A tryptophan on a short helix, with acidic loop residues nearby, is the landmark of this site on a NADAR domain-containing protein from Clostridium botulinum. The binder is a nanobody, numbered sequentially along its chain rather than by an antibody convention. Every structure here, and every gain, loss or tie, comes from computation rather than measurement.

Target: MNKNLEKKSKNILKLENLKGLKRIVYKGNYYKFNQNPALKKYLIEAKGLILVETSPYDKIWGIGLSEEDPRAWDSNQWLGTNWLGIVLTRLRDDLIKKEKI

Starting nanobody: QVQLQESGGGLEQPGGSLRLSCATSGVISNIALMGWYRQAPGKQRELVATFSSRGKISYADFVEGRFTISRDNAKNTVYLQMNGLRPEDTAVYYCHAGSAYGPFVVLKRYWGQGTQVTVSS

Predicted complex (target, then binder):
Amino acid sequence: MNKNLEKKSKNILKLENLKGLKRIVYKGNYYKFNQNPALKKYLIEAKGLILVETSPYDKIWGIGLSEEDPRAWDSNQWLGTNWLGIVLTRLRDDLIKKEKI
Amino acid sequence: QVQLQESGGGLEQPGGSLRLSCATSGVISNIALMGWYRQAPGKQRELVATFSSRGKISYADFVEGRFTISRDNAKNTVYLQMNGLRPEDTAVYYCHAGSAYGPFVVLKRYWGQGTQVTVSS
Repeated sequence: MNKNLEKKSKNILKLENLKGLKRIVYKGNYYKFNQNPALKKYLIEAKGLILVETSPYDKIWGIGLSEEDPRAWDSNQWLGTNWLGIVLTRLRDDLIKKEKI
Repeated sequence: QVQLQESGGGLEQPGGSLRLSCATSGVISNIALMGWYRQAPGKQRELVATFSSRGKISYADFVEGRFTISRDNAKNTVYLQMNGLRPEDTAVYYCHAGSAYGPFVVLKRYWGQGTQVTVSS
């Protein structure tokens, strides 16, 4: 088996697993926010703002920095991918569109 | 409406001193960070010094112990004491406040209009 083809196959599987996790997190938060009007209002009122998970310990779902770190305020200096912020931003924008706000 | 207003800029000689002040009008909830940035002509805005809500102070490497950030909580004022000024410190200096709030953090940045600092060569 060609090692280059095997490496590409492992990367594709890893990406598909990560996409599945994002979908699960989106769905869980969809129900959470629709079941809690105060949280839903807060999310919608953040329209146009960047949502950030400021966890110094989570470099996948968060930015790997606390909000008290000056690097948290410059996205070019983040240590993590902020997947939770990205998922919540997509959810916010979907909710705004659905409710024509 | 919240406004940040800088003062204390001006023209100075190399080795001289300036003290910048930043006053806040209005209320900023959940301030996580306050500080100073600067922007020289043709350059990107860069961090100078910050003061966190828990009292942590950070300086950019180029400060080299010459600047001191401080605050007066009673007046909602942040200061930057600038000593040992050099021509390369010439820039517009901006006050910055970062508000972080909510169960998933919303970061909101507030900027002043800037105060010019010019150090003659």

The tryptophan is the target's W73. The nanobody's CDR3 lies against it and reaches a nonpolar patch around F33, Y42 and L51, while CDR1 and CDR2 face E67, E68 and P70. Each variant is compared with the working design, the best so far, and every substitution is in the nanobody.

R109E reverses the charge of a CDR3 arginine that rests on the target's W73 and hydrogen-bonds to its backbone. The predicted result is parity with the starting design, which stays in place. The glutamate still rests on W73 without the hydrogen bond, so that bond appears to matter little in this pose.

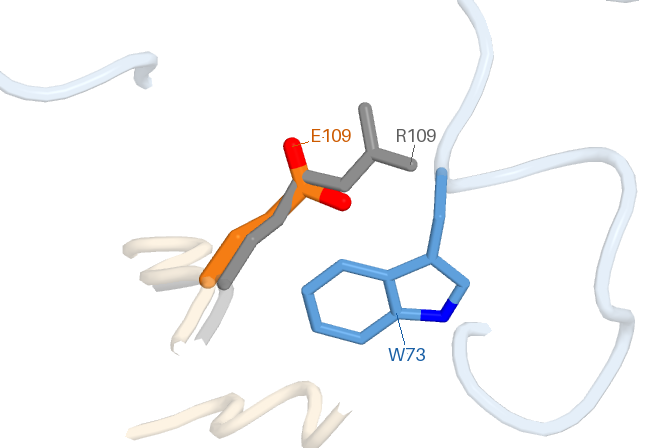
R109E beside the target's W73, with the old side chain in gray, the new one in orange and target residues in blue. Here and below, any dashes link polar atoms that lie close in one sampled model; a bond that most other predictions lack is treated as absent in the text.

S53R replaces a CDR2 serine that hydrogen-bonds to the target's E68. With it, the target is expected to be held about as tightly as before, and the substitution is not kept. The arginine forms salt bridges with E67 and E68, but exposed ion pairs may barely repay the cost of shedding water and ordering a long side chain.

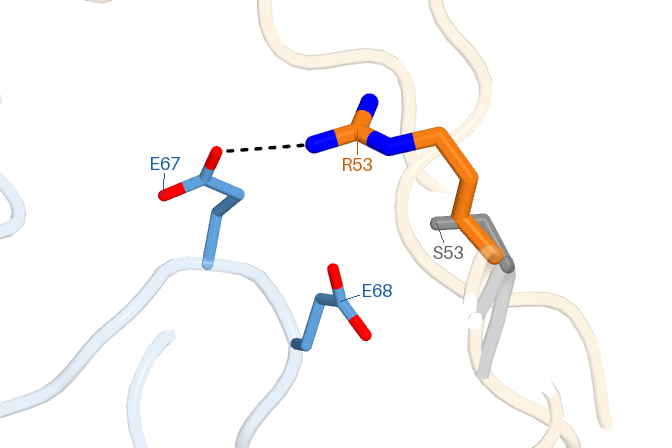
S53R with the target's E67 and E68.

A32G removes a CDR1 methyl group that lies against the target's E67. It is likely a large improvement, and the variant becomes the working design. The glycine makes no steady contact, but the interface rearranges around it. The nanobody's S52 and S53 give up hydrogen bonds to E68, while R54 pairs with E67, K56 settles against E68, and S99 gains a backbone hydrogen bond to W73. The extra room or backbone freedom probably lets the loops seat differently.

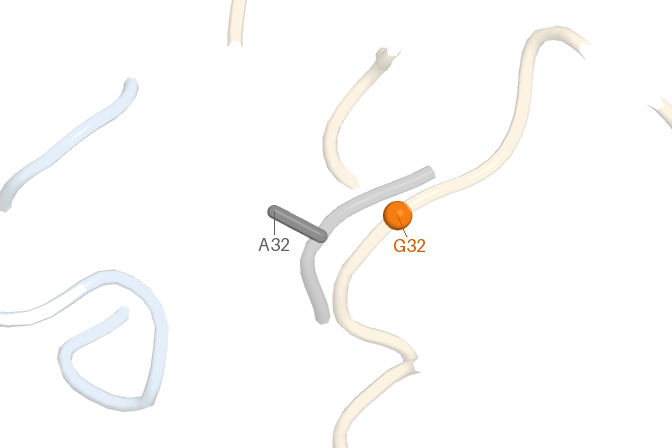
A32G, with the old binder laid onto the new pose and no target residue close enough to draw.

S52Y/Y101K alters a CDR2 serine touching the target's E68 and a CDR3 tyrosine that now lies across E45, A46 and L49. Against the working design, the pair is predicted to make a much poorer binder. Y52 reaches E67 and E68, but K101 misses L49, and the nanobody's S99 and V106 lose their backbone hydrogen bonds to W73. This variant alone cannot divide the blame.

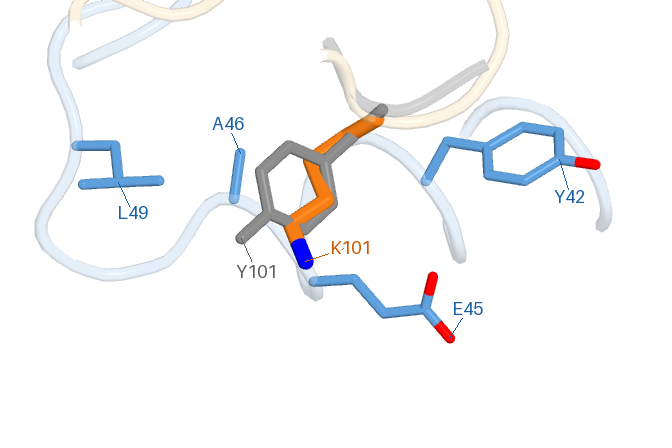
Y101K with the target's Y42, E45, A46 and L49.

P103I/V106I changes CDR3 at a proline lying on the target's L39 and Y42 and at a valine that touches L49 and makes a backbone hydrogen bond to W73. Modelled recognition of the target is far poorer. No reliable pose emerges, so lost proline rigidity and crowding by the larger side chain at 106 are only possibilities.

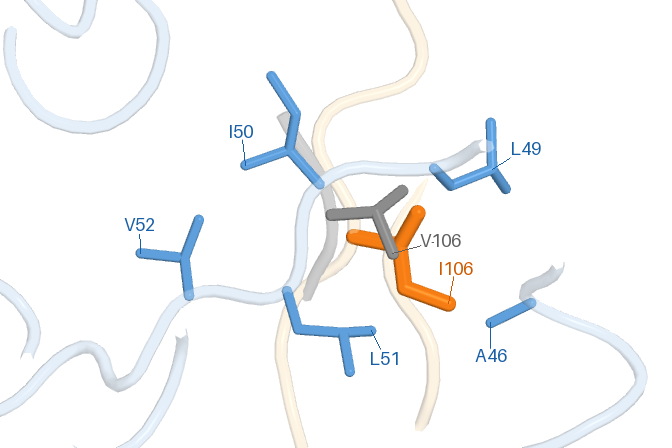
V106I with the target's A46, L49, I50, L51 and V52.

R109E returns in the A32G background, where the arginine both rests on W73 and forms a salt bridge with the target's D74. In silico, it looks like a major downgrade. The glutamate keeps the W73 contact but loses the ion pair, and the contacts gained with A32G disappear. Charge reversal was tolerated when this position had no acidic partner, which suggests that its cost depends on the pose placing it near D74.

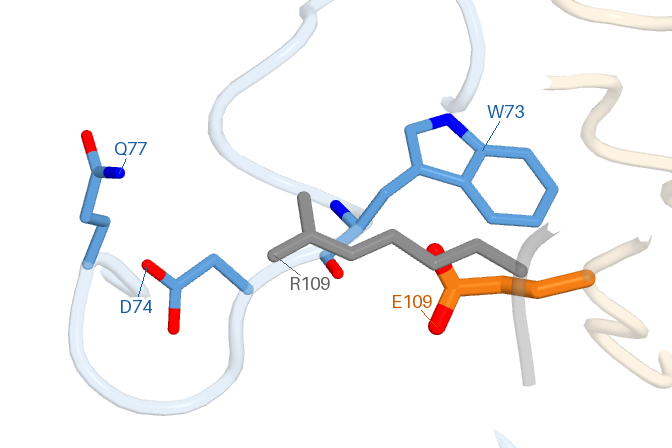
R109E with the target's W73, D74 and Q77.

L107F enlarges a CDR3 leucine that nestles among the target's I50, W73, S75 and W78 and pairs backbone to backbone with I50. The computed result is a heavy loss relative to the working design. The variant cannot be placed on the target with confidence, and a rigid ring may simply not fit the leucine's space.

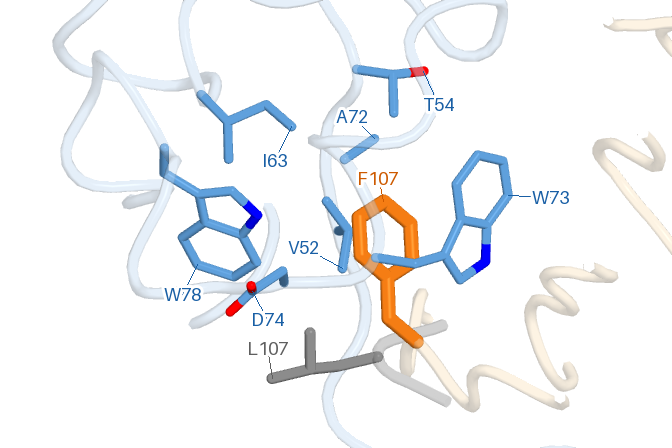
L107F laid onto the earlier design's pose, with target residues including V52, W73 and W78.

Y101K, on its own, replaces the tyrosine covering the target's E45, A46 and L49. Were it adopted, the target would be expected to be held far more weakly. The lysine moves to Y42 and forms no salt bridge with E45, while the nanobody's V105 slips off W73. This substitution could therefore account for the earlier S52Y/Y101K loss, leaving the effect of S52Y unknown.

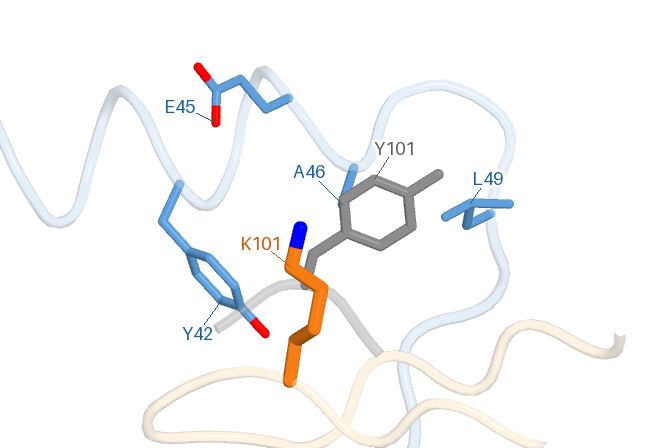
Y101K with the target's Y42, E45, A46 and L49.

Y101E puts the opposite charge in place of the same tyrosine. It is likely a severe setback. The glutamate makes only a backbone hydrogen bond to Y42, leaving the tyrosine's former partners behind. Since both charges fare badly, the missing feature is probably the broad ring that covers A46 and L49.

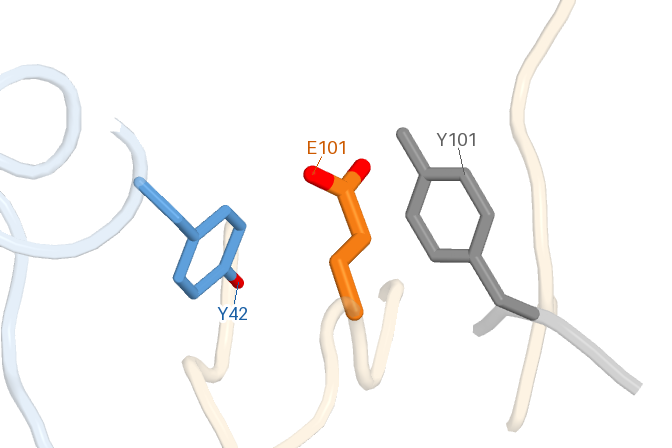
Y101E with the target's Y42, the old binder laid onto the new pose.

A100S adds a hydroxyl to a CDR3 alanine that has no steady contact with the target. It is predicted to make a better binder and joins A32G in the working design. The serine only grazes W73, so direct contacts do not explain the gain.

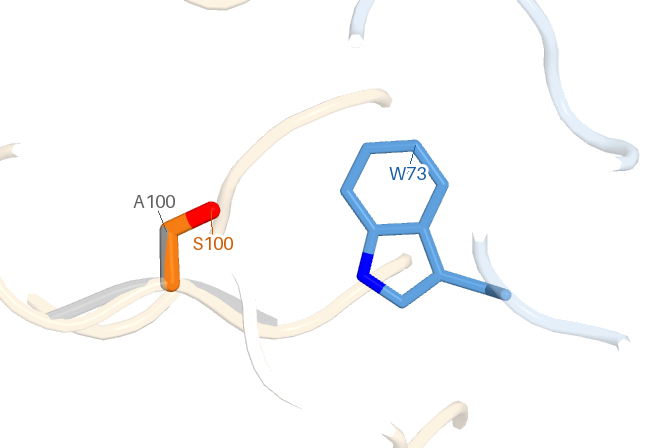
A100S with the target's W73.

S52G/K56N changes CDR2 at a serine that brushes the target's E68 and a lysine that leans on E68 and forms a salt bridge with it. Modelled recognition is better, and both substitutions are carried forward. G52 still only brushes E68, while N56 stays against it and trades the salt bridge for a backbone hydrogen bond. The nanobody's S53 also gains hydrogen bonds to E68, and L33 reaches D69. Smaller residues may let the loop sit closer, though neither substitution can be credited alone.

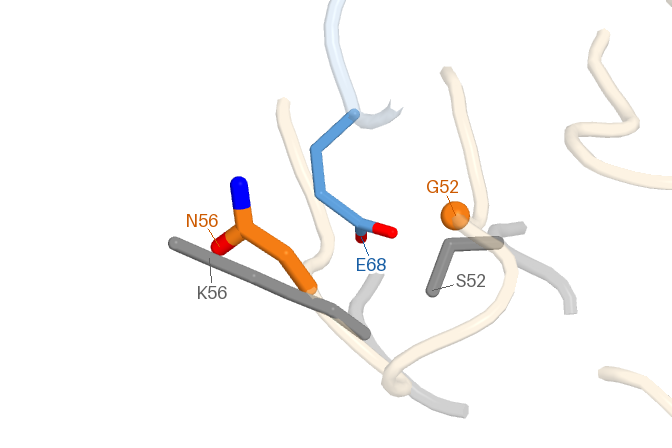
S52G/K56N with the target's E68.

G98L adds a branched side chain where a CDR3 glycine makes glancing contact with the target's W73. By computation, it looks like a steep downgrade. No dependable pose is found, perhaps because the leucine crowds W73 or the loop needs a conformation that favors glycine.

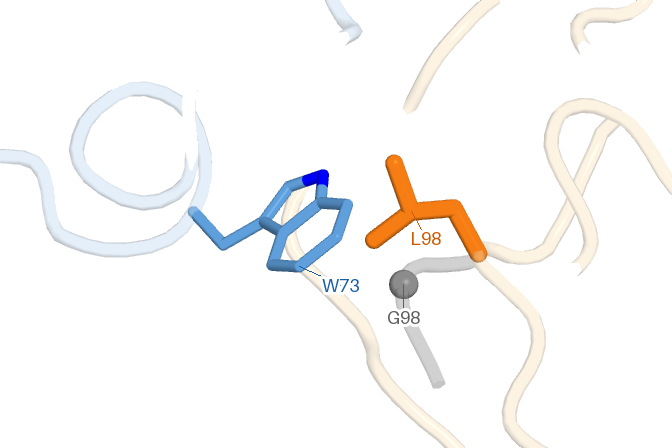
G98L with the target's W73.

F104Y/L107V alters the CDR3 phenylalanine seated among the target's F33, L39, Y42, L43 and L51, together with the leucine lying against I50, W73, S75 and W78. The predicted result is a large loss. Y104 keeps most of its neighbors but leaves L39, and V107 retains the backbone bond to I50 while its side chain reaches only W78. A hydroxyl in a nonpolar pocket and an underfilled space could each contribute.

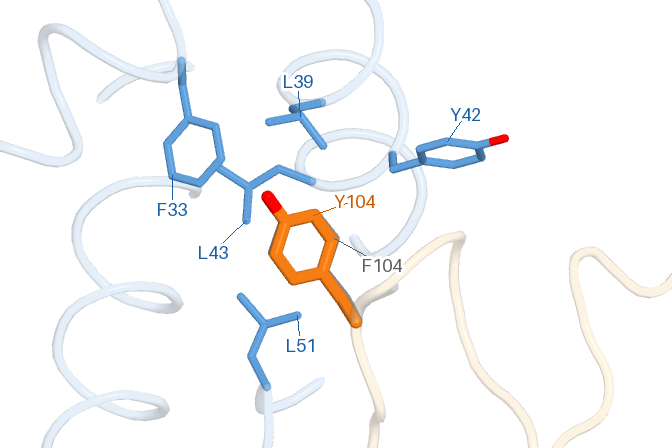
F104Y with the target's F33, L39, Y42, L43 and L51.

T50L enlarges a CDR2 threonine that sits against the target's P70. With it, the target is expected to be held much more weakly. The leucine meets E68 instead, and the nanobody's L33 shifts from D69 and P70 toward E67. The added bulk seems to push this side of the interface out of register.

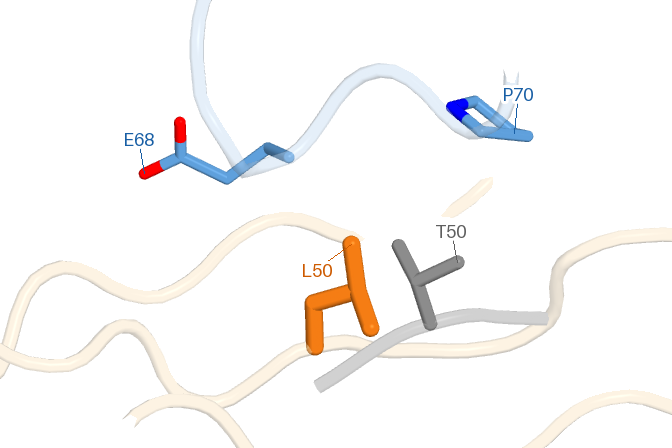
T50L with the target's E68 and P70.

V105S/R109Q replaces a CDR3 valine that touches the target's V52, T54 and W73, along with the arginine paired with D74. It is likely a major setback. S105 keeps the valine's backbone bond to V52 but none of its packing, and Q109 hydrogen-bonds to the W73 backbone without engaging D74. Either loss could matter, and their shares are not separable.

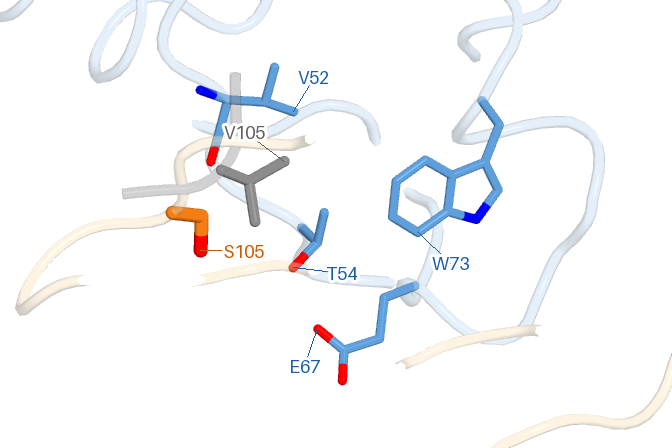
V105S with the target's V52, T54, E67 and W73.

L107G strips away the side chain that fills the space among the target's I50, W73, S75 and W78. It is predicted to leave a far poorer binder. The backbone bond to I50 survives, but the packing is gone, and the nanobody's L33 leaves D69, P70 and W73. Taken with the phenylalanine and valine variants, this suggests a space suited to leucine's size and shape.

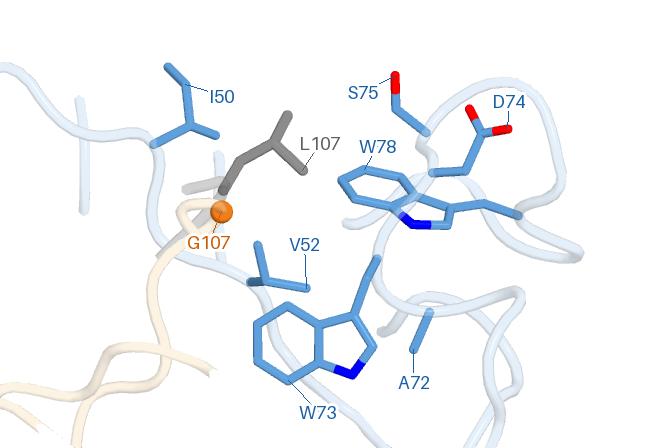
L107G with target residues including I50, W73, S75 and W78.

The best design overall is A32G/S52G/K56N/A100S, which has a confidently modelled interface and is predicted to bind far better than the starting nanobody.

Final nanobody: QVQLQESGGGLEQPGGSLRLSCATSGVISNIGLMGWYRQAPGKQRELVATFGSRGNISYADFVEGRFTISRDNAKNTVYLQMNGLRPEDTAVYYCHAGSSYGPFVVLKRYWGQGTQVTVSS

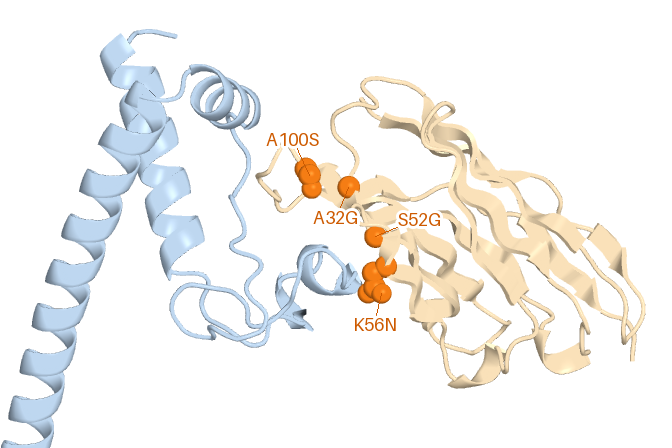
The final complex, with the target in pale blue, the binder in pale orange and the side chains that differ from the start as orange spheres.

The predictions favor a binder whose CDR3 pairs its backbone with the target's I50 and V52 and surrounds that pairing with well-fitted nonpolar side chains. Y101 covers A46 and L49, and L107 fills the space by W73 and W78. P103, F104, V105 and V106 complete this surface, although they were changed only in pairs. R109 supplies a positive charge once the pose brings it beside D74.

Around the target's E67, E68 and P70, the predictions favor compact residues on the binder: glycine at 32, threonine at 50 beside L33, and glycine at 52 together with asparagine at 56. S53 and R54 provide polar partners for the glutamates, and a further arginine at 53 brought no predicted benefit in the starting pose. In CDR3, serine is preferred to alanine at 100. The changes to avoid are added bulk at 50 or 98, either charge at 101, a larger or smaller side chain at 107, and an acid facing D74.